Nanobody mutants against an ACT domain-containing protein

The target was an ACT domain-containing protein from Bacillota, with this sequence: MSIKQLSILIPNEKGALAEITETFCEANIDVRALSVSDTSEYGILRTVVDDAEKAVKCLEEKGIVAKQSDILAINPEDRRGSLTAIFKLLGENDINIDYIYSFVVRQNEAQYFVLKVDDIMKAEALLEKKGVEVIKSI

The starting nanobody, numbered sequentially along its chain, was: EVKLVESGGGLVQPGGSLRLSCAASGFTFSKKSMGWYRQTPGKQRDLVADISTDGSAVYGDSVKGRFTISRDNTKNTVYLQMNSLKPEDTAVYYCAAGDPGDFPYDYWGQGTQVTVSS

A model of the two together, with the target as the first chain:
């Protein structure tokens, strides 16, 4: 089992993010993390929600295009240098990080990080071997 | 060097058809989602169609039922069959490539003009 990320094309209209988040609210979908990437060509909302399959379906009913994929999620130790050690480990093993974003889990106040990597299975195995908590569900 | 080269654009009457092609090189084609986007002056690019590595496709609402995306991994080529064309389909059409489960934004072609007018 792995964490699912949604990548959502942001509609070319005012209030598009509000419409997306209202759709989740109406469907009782909990947003755990989000990141907006706005390029000169178009905008993408990347998000982690509690029910990705339901979220995609609800967005599709509104004509909003979304895709889901597996993504690496980690809970590094809360000490100086923990993230640097993770980045070095991945880099030393030829695993590229395309992007990263984070969120705070309200239940335990942990800071989780979501990483898009080019080899998720290898990255998970390396991190687990080094004792880094890999998040399998939220 | 990544290259995406679109072809097949042109002038067509309303109700007509066109088939766009995009030849890709410089990356492992079978491991990328491929897509078609279109743009009119002064606006951001709109998704027309996207096809994942497993052949599953998504479409923009305005083209559902009229356009079909397909890919041929042996030719490193993605296609857009456009039927029942309308003047509103007039745009520059761009081929794009990105990671599966995400949308392309790093690799784009130069575009091919499609004009639908009587």
């Amino acid at each position: 089992m792995s964490i699912k990320q949604l990548s959502i094309l942001i509609p070319n209209e005012k209030g598009a993010l509000a419409e997306i988040t209202e759709t989740f609210c109406e469907a009782n979908i909990d947003v755990r993390a989000l990141s907006v990437s706005d390029t000169s060509e178009y905008g993408i909302l990347r998000t982690v929600v509690d029910d990705a399959e339901k979220a995609v379906k609800c967005l599709e009913e509104k004509g909003i295009v979304a895709k889901q994929s597996d993504i690496l999620a980690i809970n590094p130790e809360d000490r100086r240098g923990s993230l640097t050690a993770i980045f070095k480990l991945l880099g030393e093993n030829d695993i590229n990080i395309d992007y990263i974003y984070s969120f705070v889990v309200r239940q335990n106040e942990a800071q989780y990080f979501v990483l898009k990597v080019d080899d998720i299975m290898k990255a998970e195995a390396l991190l687990e071997k080094k004792g880094v908590e890999v998040i399998k569900s939220i | 060097e990544v290259k995406l080269v679109e072809s097949g654009g042109g002038l067509v009457q309303p109700g007509g058809s066109l088939r766009l092609s995009c030849a890709a090189s410089g990356f492992t084609f079978s491991k990328k989602s491929m897509g078609w986007y279109r743009q009119t002056p002064g606006k951001q690019r709109d998704l027309v169609a996207d096809i994942s590595t497993d052949g599953s496709a998504v479409y923009g609402d305005s083209v559902k039922g009229r356009f079909t995306i397909s890919r041929d991994n042996t030719k490193n080529t993605v296609y857009l069959q456009m039927n029942s064309l309308k003047p509103e389909d007039t745009a520059v059409y761009y081929c794009a490539a990105g990671d599966p489960g995400d949308f392309p934004y790093d690799y784009w072609g130069q575009g091919t003009q499609v004009t639908v007018s009587s």

Nothing here was measured experimentally; all structures and binding effects were computational predictions.

Upon the mutation Asp99→Thr, in the nanobody's CDR3, the complex was predicted to form about as readily as before. The aspartate had sat near another negative charge, the target's Asp98. Threonine removed that pairing and rested against target Lys116, while nanobody Val58 picked up target Lys67. Relieving the repulsion was apparently not enough, and the starting design stayed.

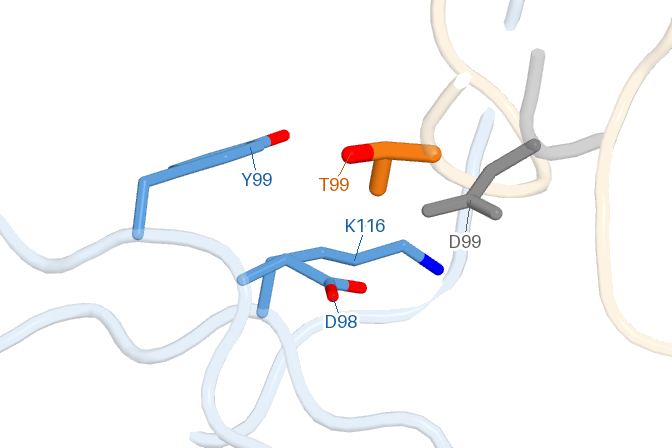
Asp99→Thr, with the old side chain in gray, the new one in orange, and target Asp98, Tyr99 and Lys116 in blue. The close-ups each come from a single predicted structure, whose polar contacts are dashed; a bond that most other predictions lack is treated as absent in the text.

The Asp102→Trp mutant, also in CDR3, was expected to bind far worse than the starting design. This aspartate had made a salt bridge with target Arg46, hydrogen bonds to target Ser7 and Tyr99, and a backbone hydrogen bond to target Lys67. The mutant could not be placed reliably on the target, presumably because a bulky, uncharged ring suited that polar site poorly.

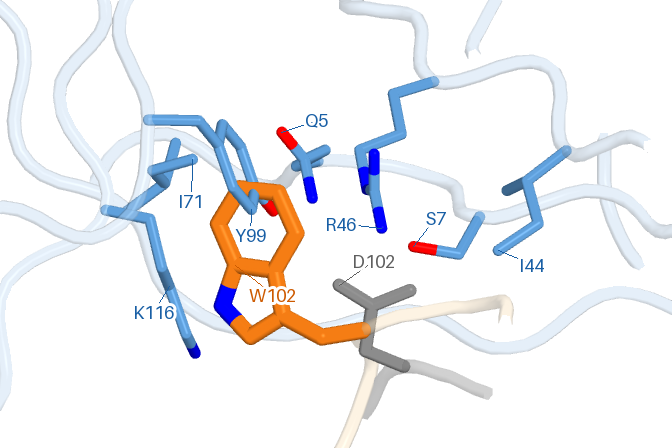
Asp102→Trp, laid onto the earlier design's pose, among target Ser7, Arg46 and Tyr99.

For Asp102→Leu, the computed verdict was a large impairment, again with no dependable model of the complex. Leucine is much closer to aspartate in shape, but its side chain can form neither salt bridges nor hydrogen bonds. That suggested the lost carboxylate mattered, quite apart from bulk.

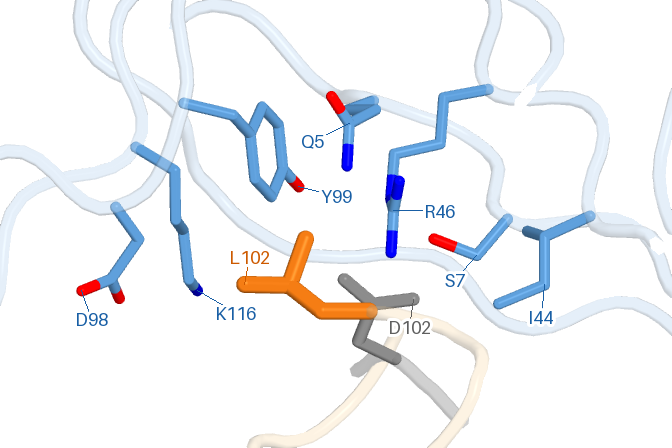
Asp102→Leu, superimposed on the earlier design's pose, near target Ser7, Arg46 and Tyr99.

The effect of Asp102→Lys together with Tyr105→Phe was weaker predicted binding than the starting design's. In CDR3, Tyr105 had lain against target Thr39, Ile44 and Arg46, with a hydrogen bond to that arginine and a backbone hydrogen bond to target Tyr42. Phenylalanine lacked the hydroxyl, and lysine would have brought a positive charge toward the arginine. With the binding geometry uncertain, neither mutation could be singled out, and it was unclear why the pair cost less than the lone replacements of Asp102.

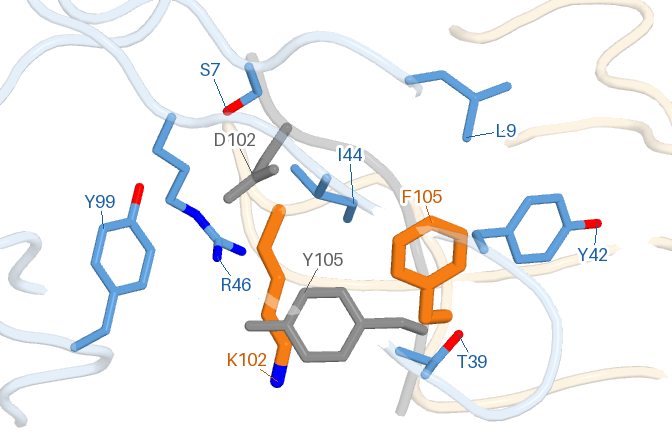
Asp102→Lys and Tyr105→Phe, with target Ser7, Thr39, Tyr42, Ile44 and Arg46.

Against the starting design, the mutant combining Asp50→Leu and Tyr105→Asn was predicted to bind more weakly. Leucine could not keep the salt bridge from Asp50, in CDR2, to target Lys67, and asparagine offered much less packing surface than tyrosine. Either loss might have been responsible, but no trustworthy arrangement of the complex emerged.

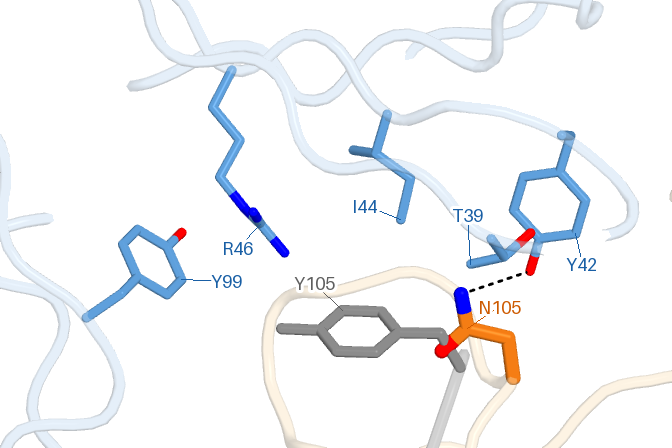
Tyr105→Asn, beside target Thr39, Tyr42, Ile44 and Arg46.

Asp102→Val appeared to impair predicted binding severely. How this mutant sat on the target was unresolved, but a small, branched hydrocarbon seemed no better a partner for target Arg46 and Ser7 than the larger side chains had been. The starting nanobody remained the best design so far.

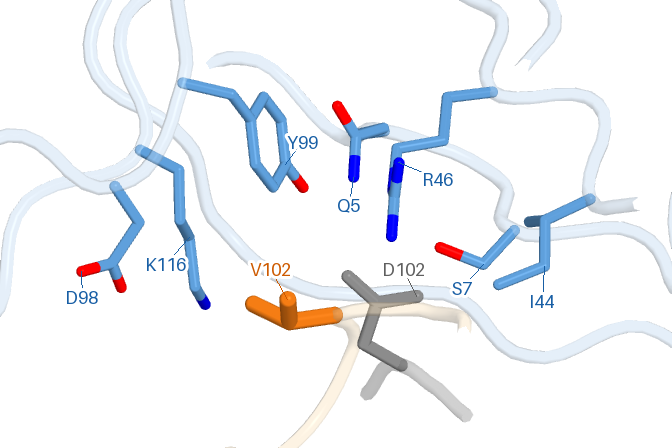
Asp102→Val, laid onto the earlier design's pose, with target Ser7, Arg46 and Tyr99.

Upon Pro104→Leu, in CDR3, the complex was predicted to form far more readily. Proline had made a backbone hydrogen bond to target Tyr42, whereas leucine only grazed target Thr39, Ile44 and Arg46. Around it, though, the contacts shifted. Nanobody Phe103 now made a backbone hydrogen bond to target Tyr42, and framework Tyr37 settled against the same residue, while framework Arg45 lost its backbone pairing with target Glu41. Proline restricts the backbone, so removing it may have let the loop seat itself better. This mutant became the best design so far.

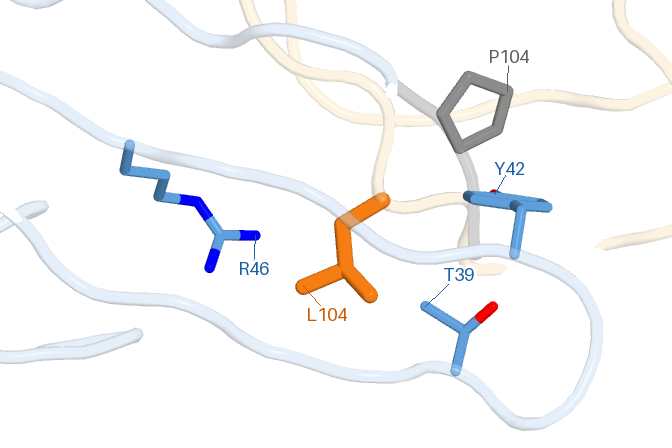
Pro104→Leu, next to target Thr39, Tyr42 and Arg46.

Built on that design, the mutant with Gly101→Gln and Asp102→Trp was expected to bind far worse. Gly101, in CDR3, had been hydrogen bonding through its backbone to target Ser7, and a side chain there might have crowded the approach. But there was no reliable structure to inspect, and tryptophan at 102 had already been damaging alone, so the glutamine's part remained unknown.

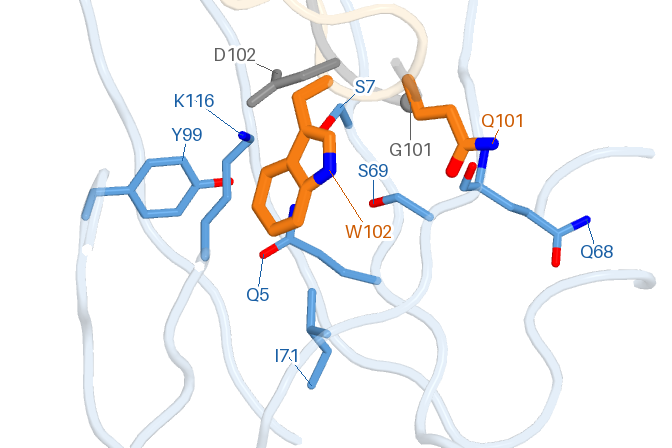
Gly101→Gln and Asp102→Trp, with target Ser7, Gln68, Ser69 and Tyr99.

Phe103→Ile came out as a large predicted impairment. The ring of this CDR3 residue had nestled among target Ser7, Leu9, Ile44, Val65, Ala66 and Lys67, a fairly hydrophobic patch formed mostly by strands. The mutant found no convincing placement. Isoleucine is hydrophobic too, so the patch seemed to need the ring's size or flat shape as well.

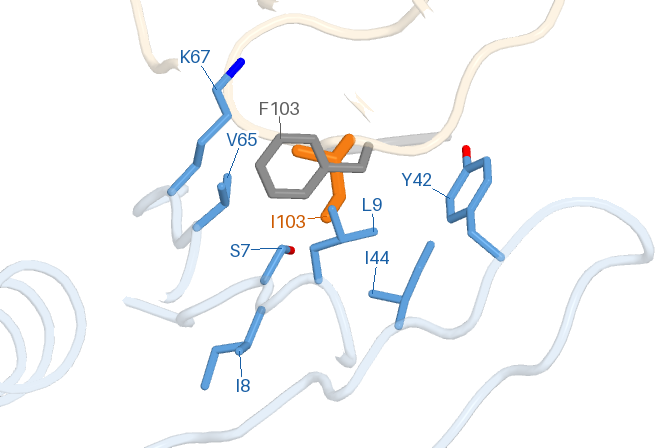
Phe103→Ile, among target Ser7, Leu9, Ile44, Val65 and Lys67.

The effect of Phe103→Ser was much weaker predicted binding. The modelled complex was again uncertain, but a small polar side chain would presumably have left target Leu9, Ile44 and Val65 poorly covered. Phenylalanine was kept.

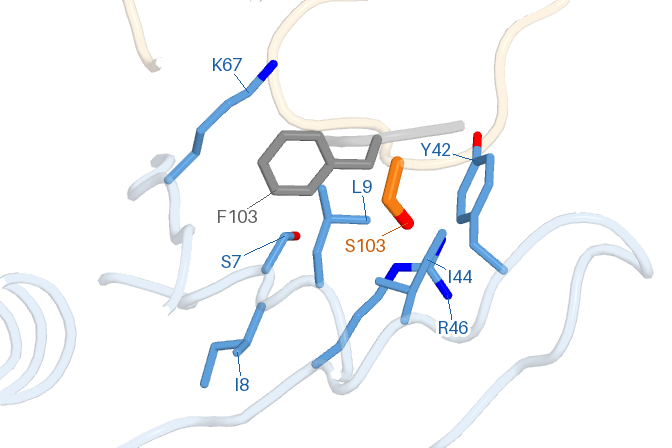
Phe103→Ser, superimposed on the earlier design's pose, near target Ser7, Leu9, Ile44 and Lys67.

The Lys32→Tyr mutant and the best design so far were predicted to bind about the same. Neither side chain at this CDR1 position kept up any contact with the target, which plausibly explained why trading a charge for a ring mattered so little. The mutation was not carried forward.

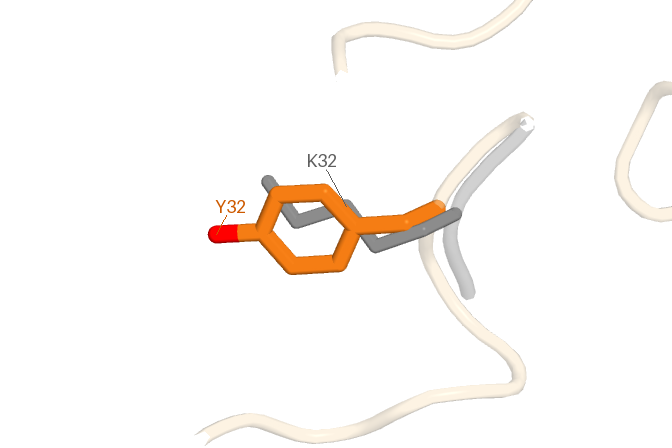
Lys32→Tyr, with no target residue near enough to be drawn.

Leu104→Ile appeared to have essentially no effect on computed binding. Where leucine had only brushed the surface, isoleucine leaned on target Ile44, and elsewhere nanobody Lys64 gained a salt bridge with target Glu60. Those additions brought no clear advantage, so the two isomers seemed interchangeable here, and leucine stayed.

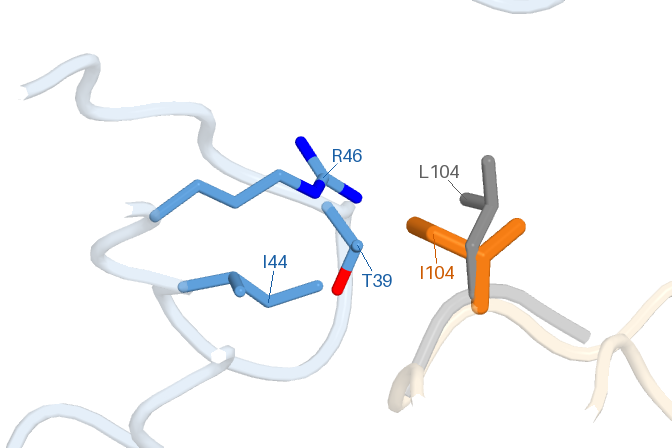
Leu104→Ile, beside target Thr39, Ile44 and Arg46.

Upon Asp50→Gln, the complex was expected to form far less readily. The aspartate had pressed against target Lys67 and formed a salt bridge with it. Glutamine made a hydrogen bond instead, and nanobody Ser52 also bonded to that lysine. Meanwhile, CDR3 lost the backbone hydrogen bonds from Gly101 to target Ser7 and from Asp102 to target Lys67. Neutral partners were apparently a poor substitute for a negative charge, which may also have helped keep the lysine aligned with CDR3. Asp50 was retained.

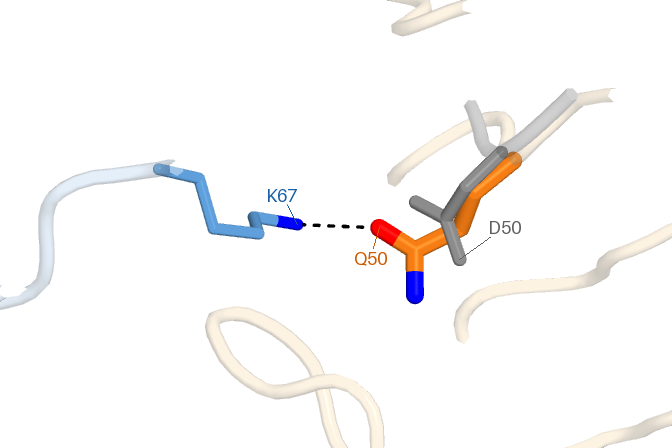
Asp50→Gln, with target Lys67.

The Asp99→Ile mutant was predicted to bind better than the best design so far. The like-charge pairing with target Asp98 disappeared, and isoleucine lay against both that residue and target Lys116. Nearby, nanobody Pro100 gained a backbone hydrogen bond to the same lysine, while nanobody Asp102 and Tyr105 came to rest on target Tyr99 and Tyr42, respectively. Threonine had also removed the charge, without benefit, so isoleucine's larger nonpolar surface may have made the difference, although threonine had been tried with proline still at 104. Ile99 was carried forward alongside Leu104.

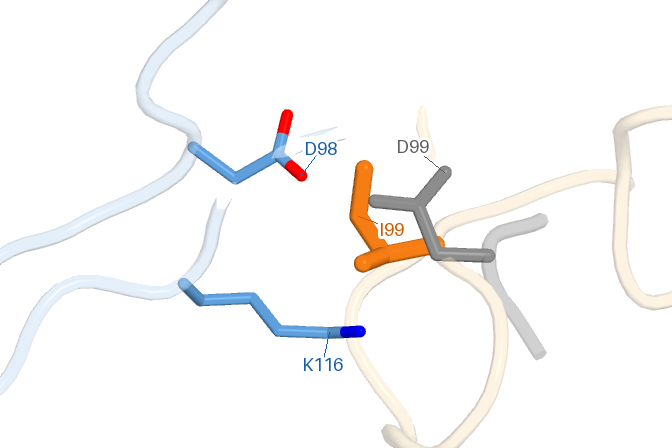
Asp99→Ile, next to target Asp98 and Lys116.

For Gly101→Trp combined with Phe103→Met, the prediction was a large impairment, and the pair was dropped. Glycine had been skimming target Ser7, Lys67, Gln68 and Ser69, perhaps leaving little room for tryptophan, and flexible methionine may have covered the hydrophobic patch less well than a ring. The mutant's position on the target was doubtful, and the two effects could not be separated.

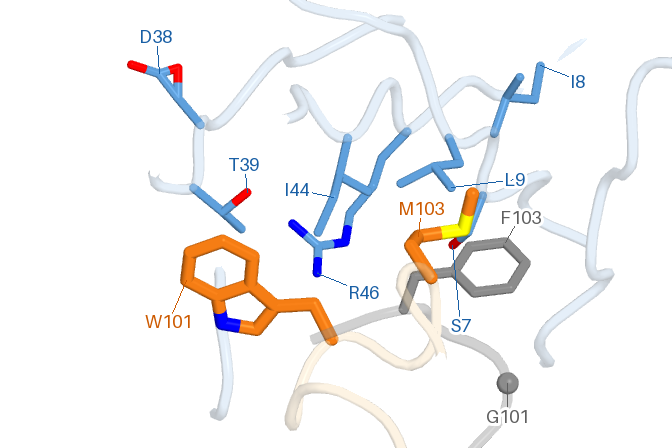
Gly101→Trp and Phe103→Met, with target Ser7, Leu9, Thr39, Ile44 and Arg46.

Set against the best design so far, the mutant with Ser52→Asp and Leu104→Trp was predicted to bind more tightly, and both mutations were kept. In CDR2, serine had scarcely reached target Lys67, whereas aspartate lay against it and joined Asp50 in forming a salt bridge to it. In CDR3, tryptophan turned leucine's glancing contact with target Thr39 and Ile44 into steady packing. Nanobody Ser33 also gained a hydrogen bond to target Lys67, and Phe103 reached target Ile8. Framework Arg45 exchanged a salt bridge with target Glu41 for a backbone hydrogen bond, and nanobody Asp102 let go of target Tyr99. The added charge, the larger ring or both could have supplied the gain.

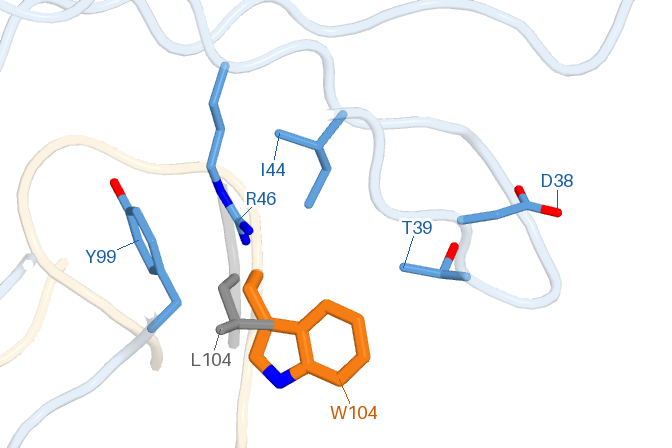
Leu104→Trp, among target Asp38, Thr39, Ile44, Arg46 and Tyr99.

That mutant was the best overall. It differed from the start by Ser52→Asp, Asp99→Ile and Pro104→Trp, and was predicted to bind far better, through a confidently modelled interface. Its sequence was: EVKLVESGGGLVQPGGSLRLSCAASGFTFSKKSMGWYRQTPGKQRDLVADIDTDGSAVYGDSVKGRFTISRDNTKNTVYLQMNSLKPEDTAVYYCAAGIPGDFWYDYWGQGTQVTVSS

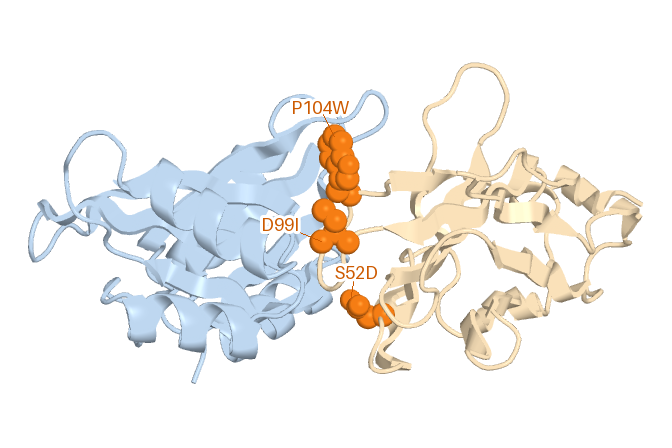
The whole final complex, with the target in pale blue, the nanobody in pale orange, and the side chains that differ from the start as orange spheres.

So what did this target want from a binder? The predictions favored an interface carried by CDR3, with Asp102 facing target Arg46 and Ser7, and the ring of Phe103 covering the patch around target Leu9, Ile44 and Val65. They favored a sizeable hydrophobic residue at nanobody position 104, near target Thr39 and Ile44, and isoleucine at 99, against target Asp98 and Lys116. In CDR2 they favored negative charge around target Lys67, most clearly from Asp50 and possibly from Asp52, which was only tried together with Trp104. They argued against proline at 104, against giving up the carboxylate at 50 or 102 or the ring at 103, and, more tentatively, against replacing Gly101 with something bulky.